# Designing a minibinder for a Deinococcus baseplate protein

The target is a baseplate protein J-like domain-containing protein from Deinococcus, possibly a single domain of it.

Target sequence: MQPGQVSMVILPLIAVPPGRIAPDQLTLSAELRASVQAHLDERRLVGTTLEVRAPQLFWVSVSALIRVPPGSSRGLKADVRRAAEALLYRYLNPHTGGSAGTGWPFGRTLHLSELYSLLRTVPGGDFVEDVQVFLTEPGQQDLRQPVSTQLLLPPQGVVVSDLHTVRVE

Starting binder: MKRYKIRFSKSNGRSIIISDINIKELNVDAKMSFYNKKGKPLGAVKILIAKKDFPLFLALLADMGYTIEEIEN

Backbone model:
Amino acid sequence: MQPGQVSMVILPLIAVPPGRIAPDQLTLSAELRASVQAHLDERRLVGTTLEVRAPQLFWVSVSALIRVPPGSSRGLKADVRRAAEALLYRYLNPHTGGSAGTGWPFGRTLHLSELYSLLRTVPGGDFVEDVQVFLTEPGQQDLRQPVSTQLLLPPQGVVVSDLHTVRVE
Amino acid sequence: MKRYKIRFSKSNGRSIIISDINIKELNVDAKMSFYNKKGKPLGAVKILIAKKDFPLFLALLADMGYTIEEIEN
């Protein structure tokens, strides 16, 4: 190891409300920054430093169609839609997401196929169809970019939910 | 499933808990939680660090005056 520097990417953990995370909730607040500095600032030796870097955020919107059995009630359809959307928001989340539920891992690829698998677990649904994934910019949904089979992330990248839309038929 | 936690404490009462440690081929992901001298949580972060650098980061914590008090498996 070269003397002089150790680099570390830091992502704030916040209390997450249901649904989307606002972009400013993922920036290092003045209070958290002060806490990080207070705990990591004091050096007894000169020669090795700690460099802190920001993650790269990949905002993702998912649309999907879930078919339910013929004759399913309006109430069942509403429950399926709500459960499916909740799953997407929880899964595609830097704090709660990924298969382990401990937050979307840094650098982990998002595959369209895993979203089909995830949505198939929603009780009451019959088939999952038309899963589409888009890269978005918060507040600029009209500029979204479609993702065909997978979203590759750089090592410092994490997935964050933008708006998801599930239709139930 | 065993979860590893490492608690780092200084004589001034400040502490750091490193938890949810995931050692990958090239990187380590973990959670770092910060506490003041009264034990109040001050916030937490997720971290990403090169695998080769993780032992050096632990050494930097020792250089800052932290000692390991607890390992949980």
């Amino acid at each position: 190891m070269q003397p002089g520097q150790v680099s570390m990417v830091i992502l704030p953990l916040i209390a997450v409300p249901p649904g989307r995370i606002a972009p400013d909730q993922l920036t290092l607040s003045a209070e958290l920054r002060a806490s990080v500095q207070a705990h990591l600032d004091e050096r007894r030796l000169v020669g090795t430093t700690l460099e802190v870097r920001a993650p790269q955020l990949f905002w993702v919107s998912v649309s999907a169609l879930i078919r339910v059995p013929p004759g399913s009630s309006r109430g069942l359809k509403a429950d399926v839609r709500r459960a499916a959307e909740a799953l997407l928001y929880r899964y595609l989340n830097p704090h709660t997401g990924g298969s382990a539920g401990t937050g979307w891992p840094f650098g982990r690829t998002l595959h369209l196929s895993e979203l089909y698998s995830l949505l198939r677990t929603v009780p009451g649904g019959d088939f999952v169809e038309d899963v589409q994934v888009f890269l978005t910019e918060p507040g600029q949904q009209d500029l979204r970019q479609p993702v065909s089979t997978q979203l590759l992330l750089p090592p410092q990248g994490v997935v964050v939910s933008d708006l998801h839309t599930v239709r139930v038929e | 499933m065993k979860r590893y936690k490492i608690r780092f404490s200084k004589s001034n009462g400040r502490s750091i808990i490193i938890s949810d440690i995931n050692i990958k081929e090239l990187n380590v992901d973990a959670k770092m939680s910060f506490y003041n001298k009264k034990g109040k949580p001050l916030g937490a972060v997720k971290i990403l660090i090169a695998k080769k650098d993780f032992p050096l980061f632990l050494a930097l914590l020792a250089d800052m005056g932290y000692t390991i008090e607890e390992i949980e498996n």

All structures here are modeled, and every effect on binding is a prediction drawn from them.

1. What do Arg14Lys, Ser15His and Lys31Tyr do to the starting binder? They leave predicted binding about the same. Tyr31, on the third strand, keeps its contact with target Leu13 and adds a hydrogen bond to the target's Thr102 backbone. On the second strand, positions 14 and 15 lose their hydrogen bonds to target Ala38 and His39, so gain and loss may cancel. The start remains the working design.

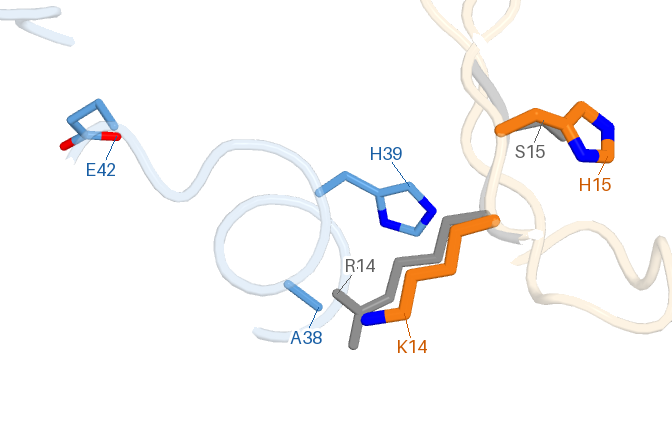
Arg14Lys and Ser15His near target Ala38, His39 and Glu42, with old side chains gray, new ones orange and target residues blue. The close-ups each come from a single predicted structure, whose polar contacts are dashed; the text follows the consensus of the predictions, so the two can differ.

2. How does a candidate with Arg14Ile, Gly43Val and Leu48Phe fare? It performs on a par with the working design in silico and is set aside. On the fourth strand, Phe48 keeps leucine's backbone pairing with target Val9 and its packing on Val9 and Phe106, while Val43 only grazes the target. Ile14 gives up the hydrogen bond to target Ala38.

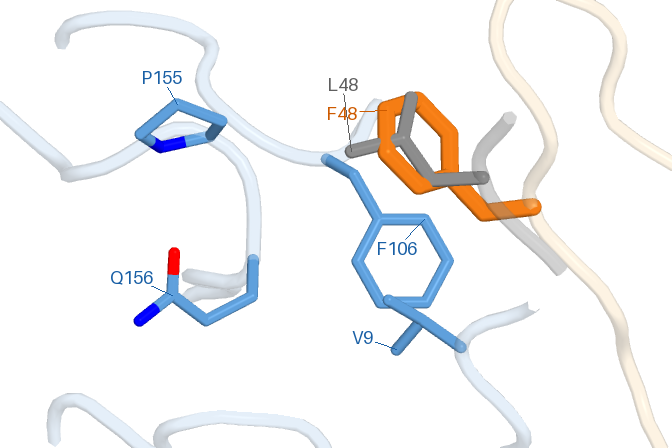
Leu48Phe beside target Val9, Phe106, Pro155 and Gln156.

3. What follows from Phe34Leu and Tyr35Phe, neighbors on the third strand? The pair is predicted to strengthen binding and enters the working design. Leu34 still packs on target Val36 and His39 and now reaches Ser35, suggesting that a smaller, branched side chain fits this helix better. Phe35 retains the hydrogen bond to target His39, which uses the binder's backbone and needs no hydroxyl.

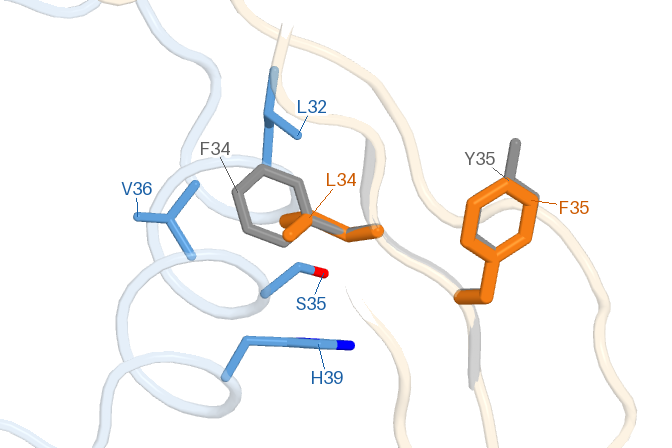
Phe34Leu and Tyr35Phe with target Leu32, Ser35, Val36 and His39.

4. What happens with Ile16Gln, Lys46Phe and Leu48Ile? The candidate underperforms badly in silico and is dropped. It has no reliable docked position, so only the old contacts offer clues. Ile16 rested on target His39, while Lys46 and Leu48 paired their backbones with target Leu11 and Val9 and packed on Phe106. A rigid ring at 46 or a different branching at 48 may disturb this strand pairing.

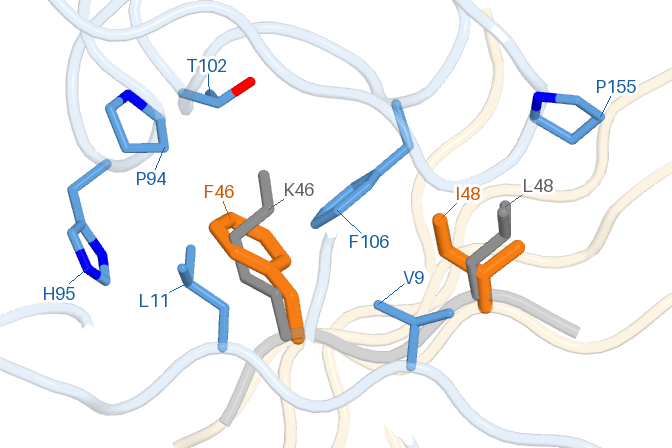
Lys46Phe and Leu48Ile among target Val9, Leu11, Phe106 and nearby residues.

5. Where do Phe35Tyr and Asp53Tyr lead? They are predicted to weaken binding greatly, and neither is kept. Tyr35, the original residue, preserves the backbone hydrogen bond to target His39. In the binder's helix, Asp53 packed on target Val6, whereas Tyr53 only brushes Gln5 and Val6. The ring may fit poorly there, though so small a contact difference hardly explains the drop.

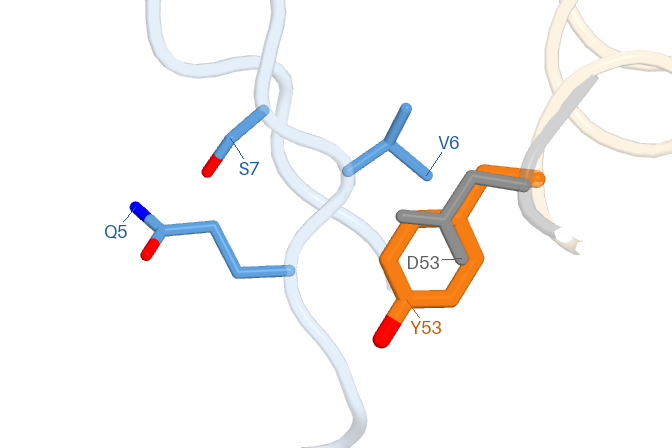
Asp53Tyr next to target Gln5, Val6 and Ser7.

6. What is the effect of Lys31Tyr, Leu34Gln and Leu48Gln? Predicted binding weakens sharply, and the working design stands. The model cannot place this candidate with confidence. Since Tyr31 was tolerated in candidate 1, suspicion falls on the glutamines, which put polar amides where leucines covered target Val36, Val9 and Phe106.

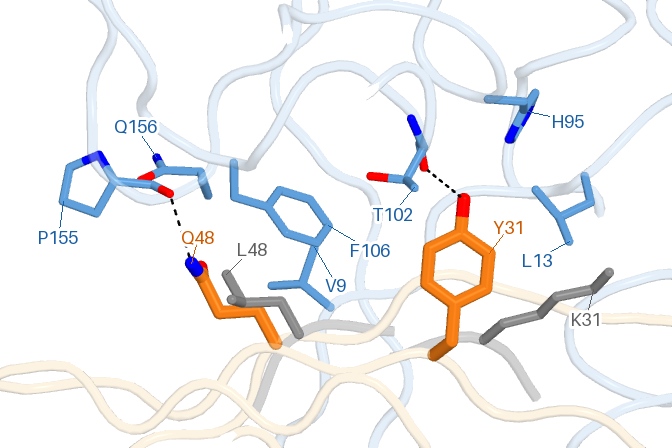
Leu48Gln and Lys31Tyr with target Val9, Leu13, Thr102, Phe106 and their neighbors.

7. How do the conservative changes Val45Ile, Leu56Met and Phe57Leu turn out? Together they underperform in silico and are discarded. Ile45, on the fourth strand, gains target Val36 but loses Leu11 and Pro12. In the helix, Met56 still meets target Val6, but Leu57 scarcely reaches Met8 and loses Leu40, both of which the phenylalanine touched. Thinner hydrophobic packing is a plausible cause.

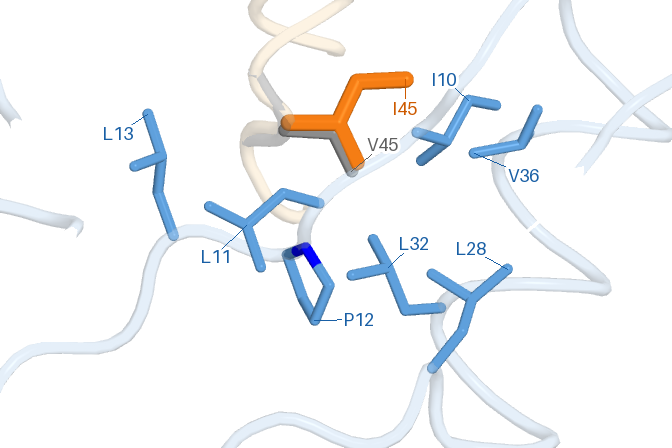
Val45Ile amid target Ile10, Leu11, Pro12, Leu32 and Val36.

8. What comes of Leu34Glu, Ala44Leu and Leu56Lys? This candidate is predicted to weaken binding severely and goes no further. Glu34 makes no lasting target contact, and binder residues 14, 16 and 35 let go of target His39. Lys56 largely leaves target Val6, while Leu44 keeps alanine's contacts with target Leu13. Charges at formerly hydrophobic contacts probably cost the most.

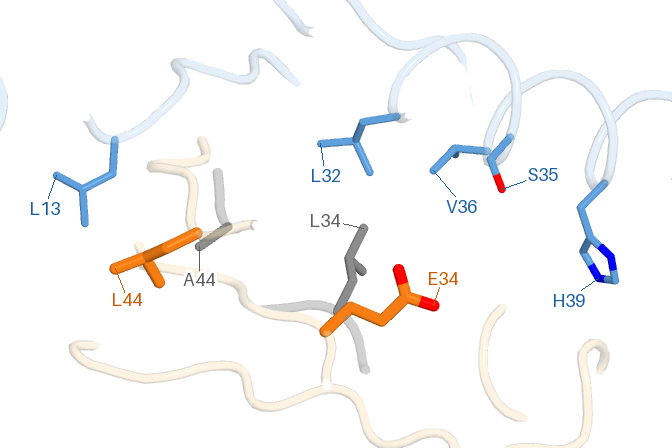
Leu34Glu and Ala44Leu near target Leu13, Leu32, Ser35, Val36 and His39.

9. What about Arg14Ile, Asp29Gln and Lys46Arg? The trio outperforms the working design in silico and is carried forward. Arg46 keeps lysine's contacts, adds packing on target Gly103 and hydrogen bonds to the backbone at Pro94 and Trp104. Gln29, on the third strand, adds a hydrogen bond to the target's Phe106 backbone, although binder Lys24 loses its own. Ile14 still rests on target His39. Long hydrogen-bond donors seem to suit the exposed backbone of these target loops.

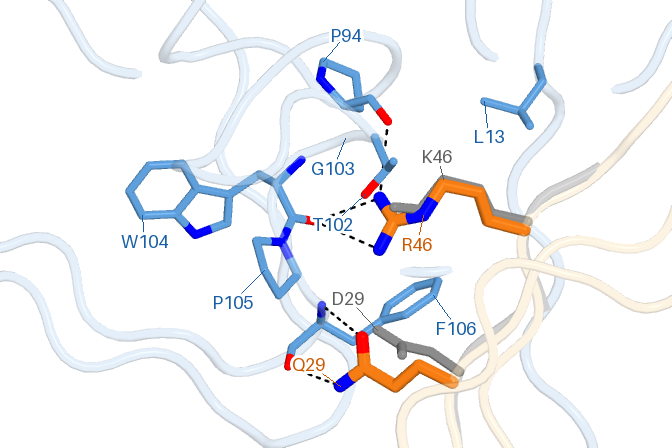
Lys46Arg and Asp29Gln with target Pro94, Gly103, Trp104, Phe106 and surrounding residues.

10. How does the binder respond to Ser11Pro and Val45Phe? Predicted binding weakens, so both are left behind. Phe45 keeps valine's contacts and adds target Val36. Loop position 11 has no stable target contact either way, but nearby Ile14 and Ser15 lose target His39. Proline may reshape the approach to the second strand.

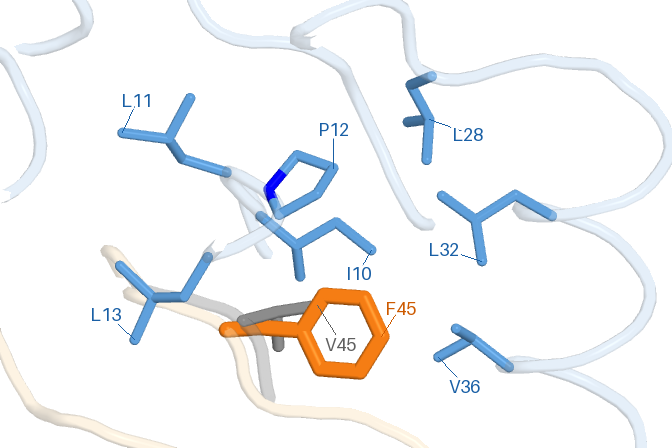
Val45Phe among target Ile10, Leu11, Pro12, Leu32 and Val36.

11. And if Val45Phe is paired with Leu56Ile? This candidate also underperforms in silico and is not adopted. Phe45 again adds target Val36, and Ile56 still touches target Val6, but binder Leu34 and Leu42 slip off target Ser35. The contacts do not settle whether the ring at 45 or the beta-branched residue in the helix is responsible.

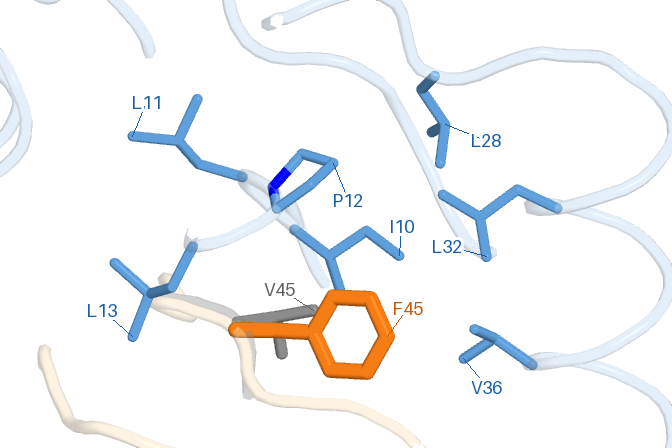
Val45Phe with target Ile10, Pro12, Leu28, Leu32 and Val36.

12. What results from Gln29Tyr, Leu34Asp and Asp53Leu? They are predicted to weaken binding drastically, leaving the working design as it is. No dependable binding arrangement emerges. Gln29 had a hydrogen bond to target Phe106, Asp53 touched target Val6, and Leu34 lay against the target helix. A short, charged side chain at 34 is a likely liability, echoing candidate 8, but it is not tested alone.

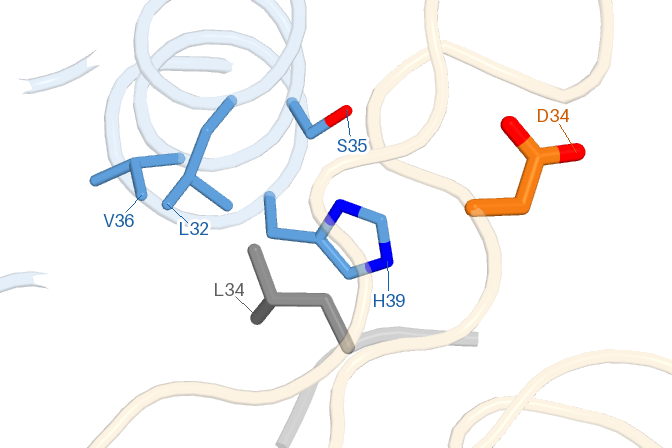
Leu34Asp, overlaid on the earlier design's pose, beside target Leu32, Ser35, Val36 and His39.

13. How do Ile16Ala, Arg46Lys and Leu60Phe compare with the working design? They underperform by a wide margin in silico and are rejected. Ala16 no longer reaches target His39, and Lys46 loses target Gly103 and the hydrogen bond to Pro94. In the helix, Phe60 keeps target Thr48 but loses Val6. Because earlier working designs had Lys46, the reversal alone is unlikely to explain so large a fall.

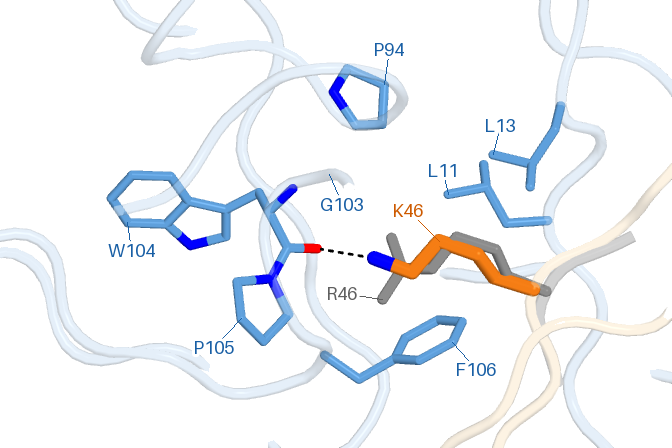
Arg46Lys with target Leu11, Pro94, Gly103, Trp104 and Phe106.

14. What do Leu34Phe, Arg46Tyr and Phe57Ala bring? A large predicted weakening of binding rules them out, and the candidate's placement on the target is uncertain. Phe34 was workable at the start, which points to the other changes. Tyrosine probably cannot copy arginine's hydrogen bonds to the target loops, and alanine removes the ring that covered target Met8 and Leu40.

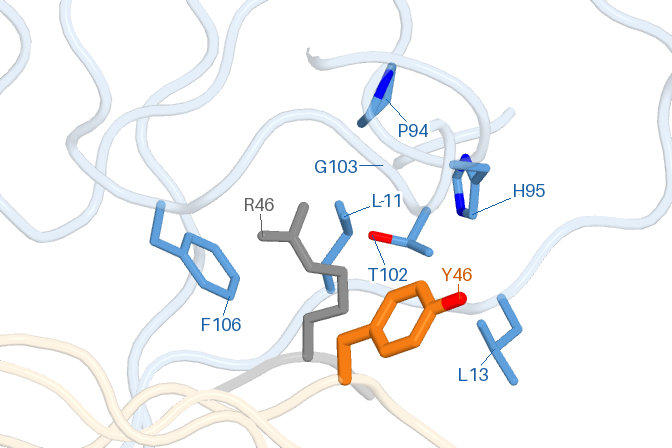
Arg46Tyr near target Leu11, Pro94, His95, Gly103 and Phe106.

15. What is the outcome of Gly43Ala, Val45Phe and Met64Arg? The combination is predicted to strengthen binding and becomes the working design. Ala43, like glycine, only skims target Leu32, while Phe45 adds target Leu28 and Val36. In the helix, Arg64 trades methionine's packing on target Leu40 for hydrogen bonds to the backbone of Leu40, Asp41 and Thr48, despite lying near the like-charged target Arg44. Since Phe45 also appears in candidates 10 and 11, the gain probably depends on its companions, perhaps chiefly Arg64.

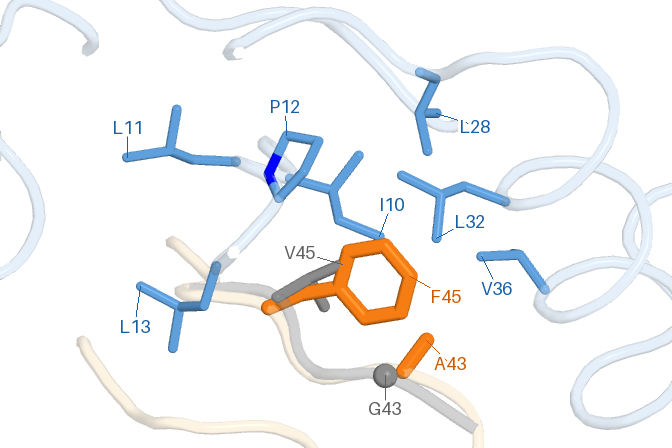
Val45Phe and Gly43Ala with target Ile10, Pro12, Leu28, Leu32 and Val36.

Candidate 15 is the best overall, far outperforming the start in silico with a confidently modeled interface. It carries Arg14Ile, Asp29Gln, Phe34Leu, Tyr35Phe, Gly43Ala, Val45Phe, Lys46Arg and Met64Arg.

Final binder: MKRYKIRFSKSNGISIIISDINIKELNVQAKMSLFNKKGKPLAAFRILIAKKDFPLFLALLADRGYTIEEIEN

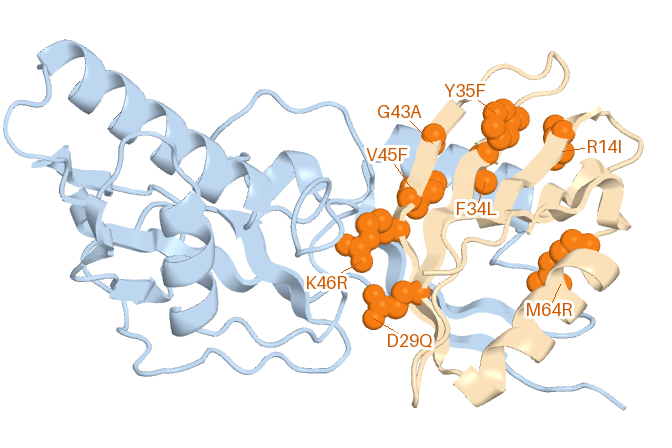
The final complex, with the target pale blue, the binder pale orange and side chains that differ from the start as orange spheres.

The predictions favor a binder whose positions 44, 46 and 48 pair their backbones with target Leu13, Leu11 and Val9. Hydrophobic side chains support that pairing: leucine or phenylalanine at 48, valine or, with suitable partners, phenylalanine at 45, and Phe57 and Leu60 in the helix. Against the target helix, they favor Leu34 on Ser35, Val36 and His39, with Ile16 also on His39.

Where the target exposes backbone, the models prefer long donors: Arg46 and Gln29 toward the loops around Pro94 and Phe106, and Arg64 toward Leu40, Asp41 and Thr48. Although no change is tested alone, the predictions argue against polar or charged residues at 34, 48 and 56, aromatic rings at 46, tyrosine at 53, and smaller side chains at 16 and 57.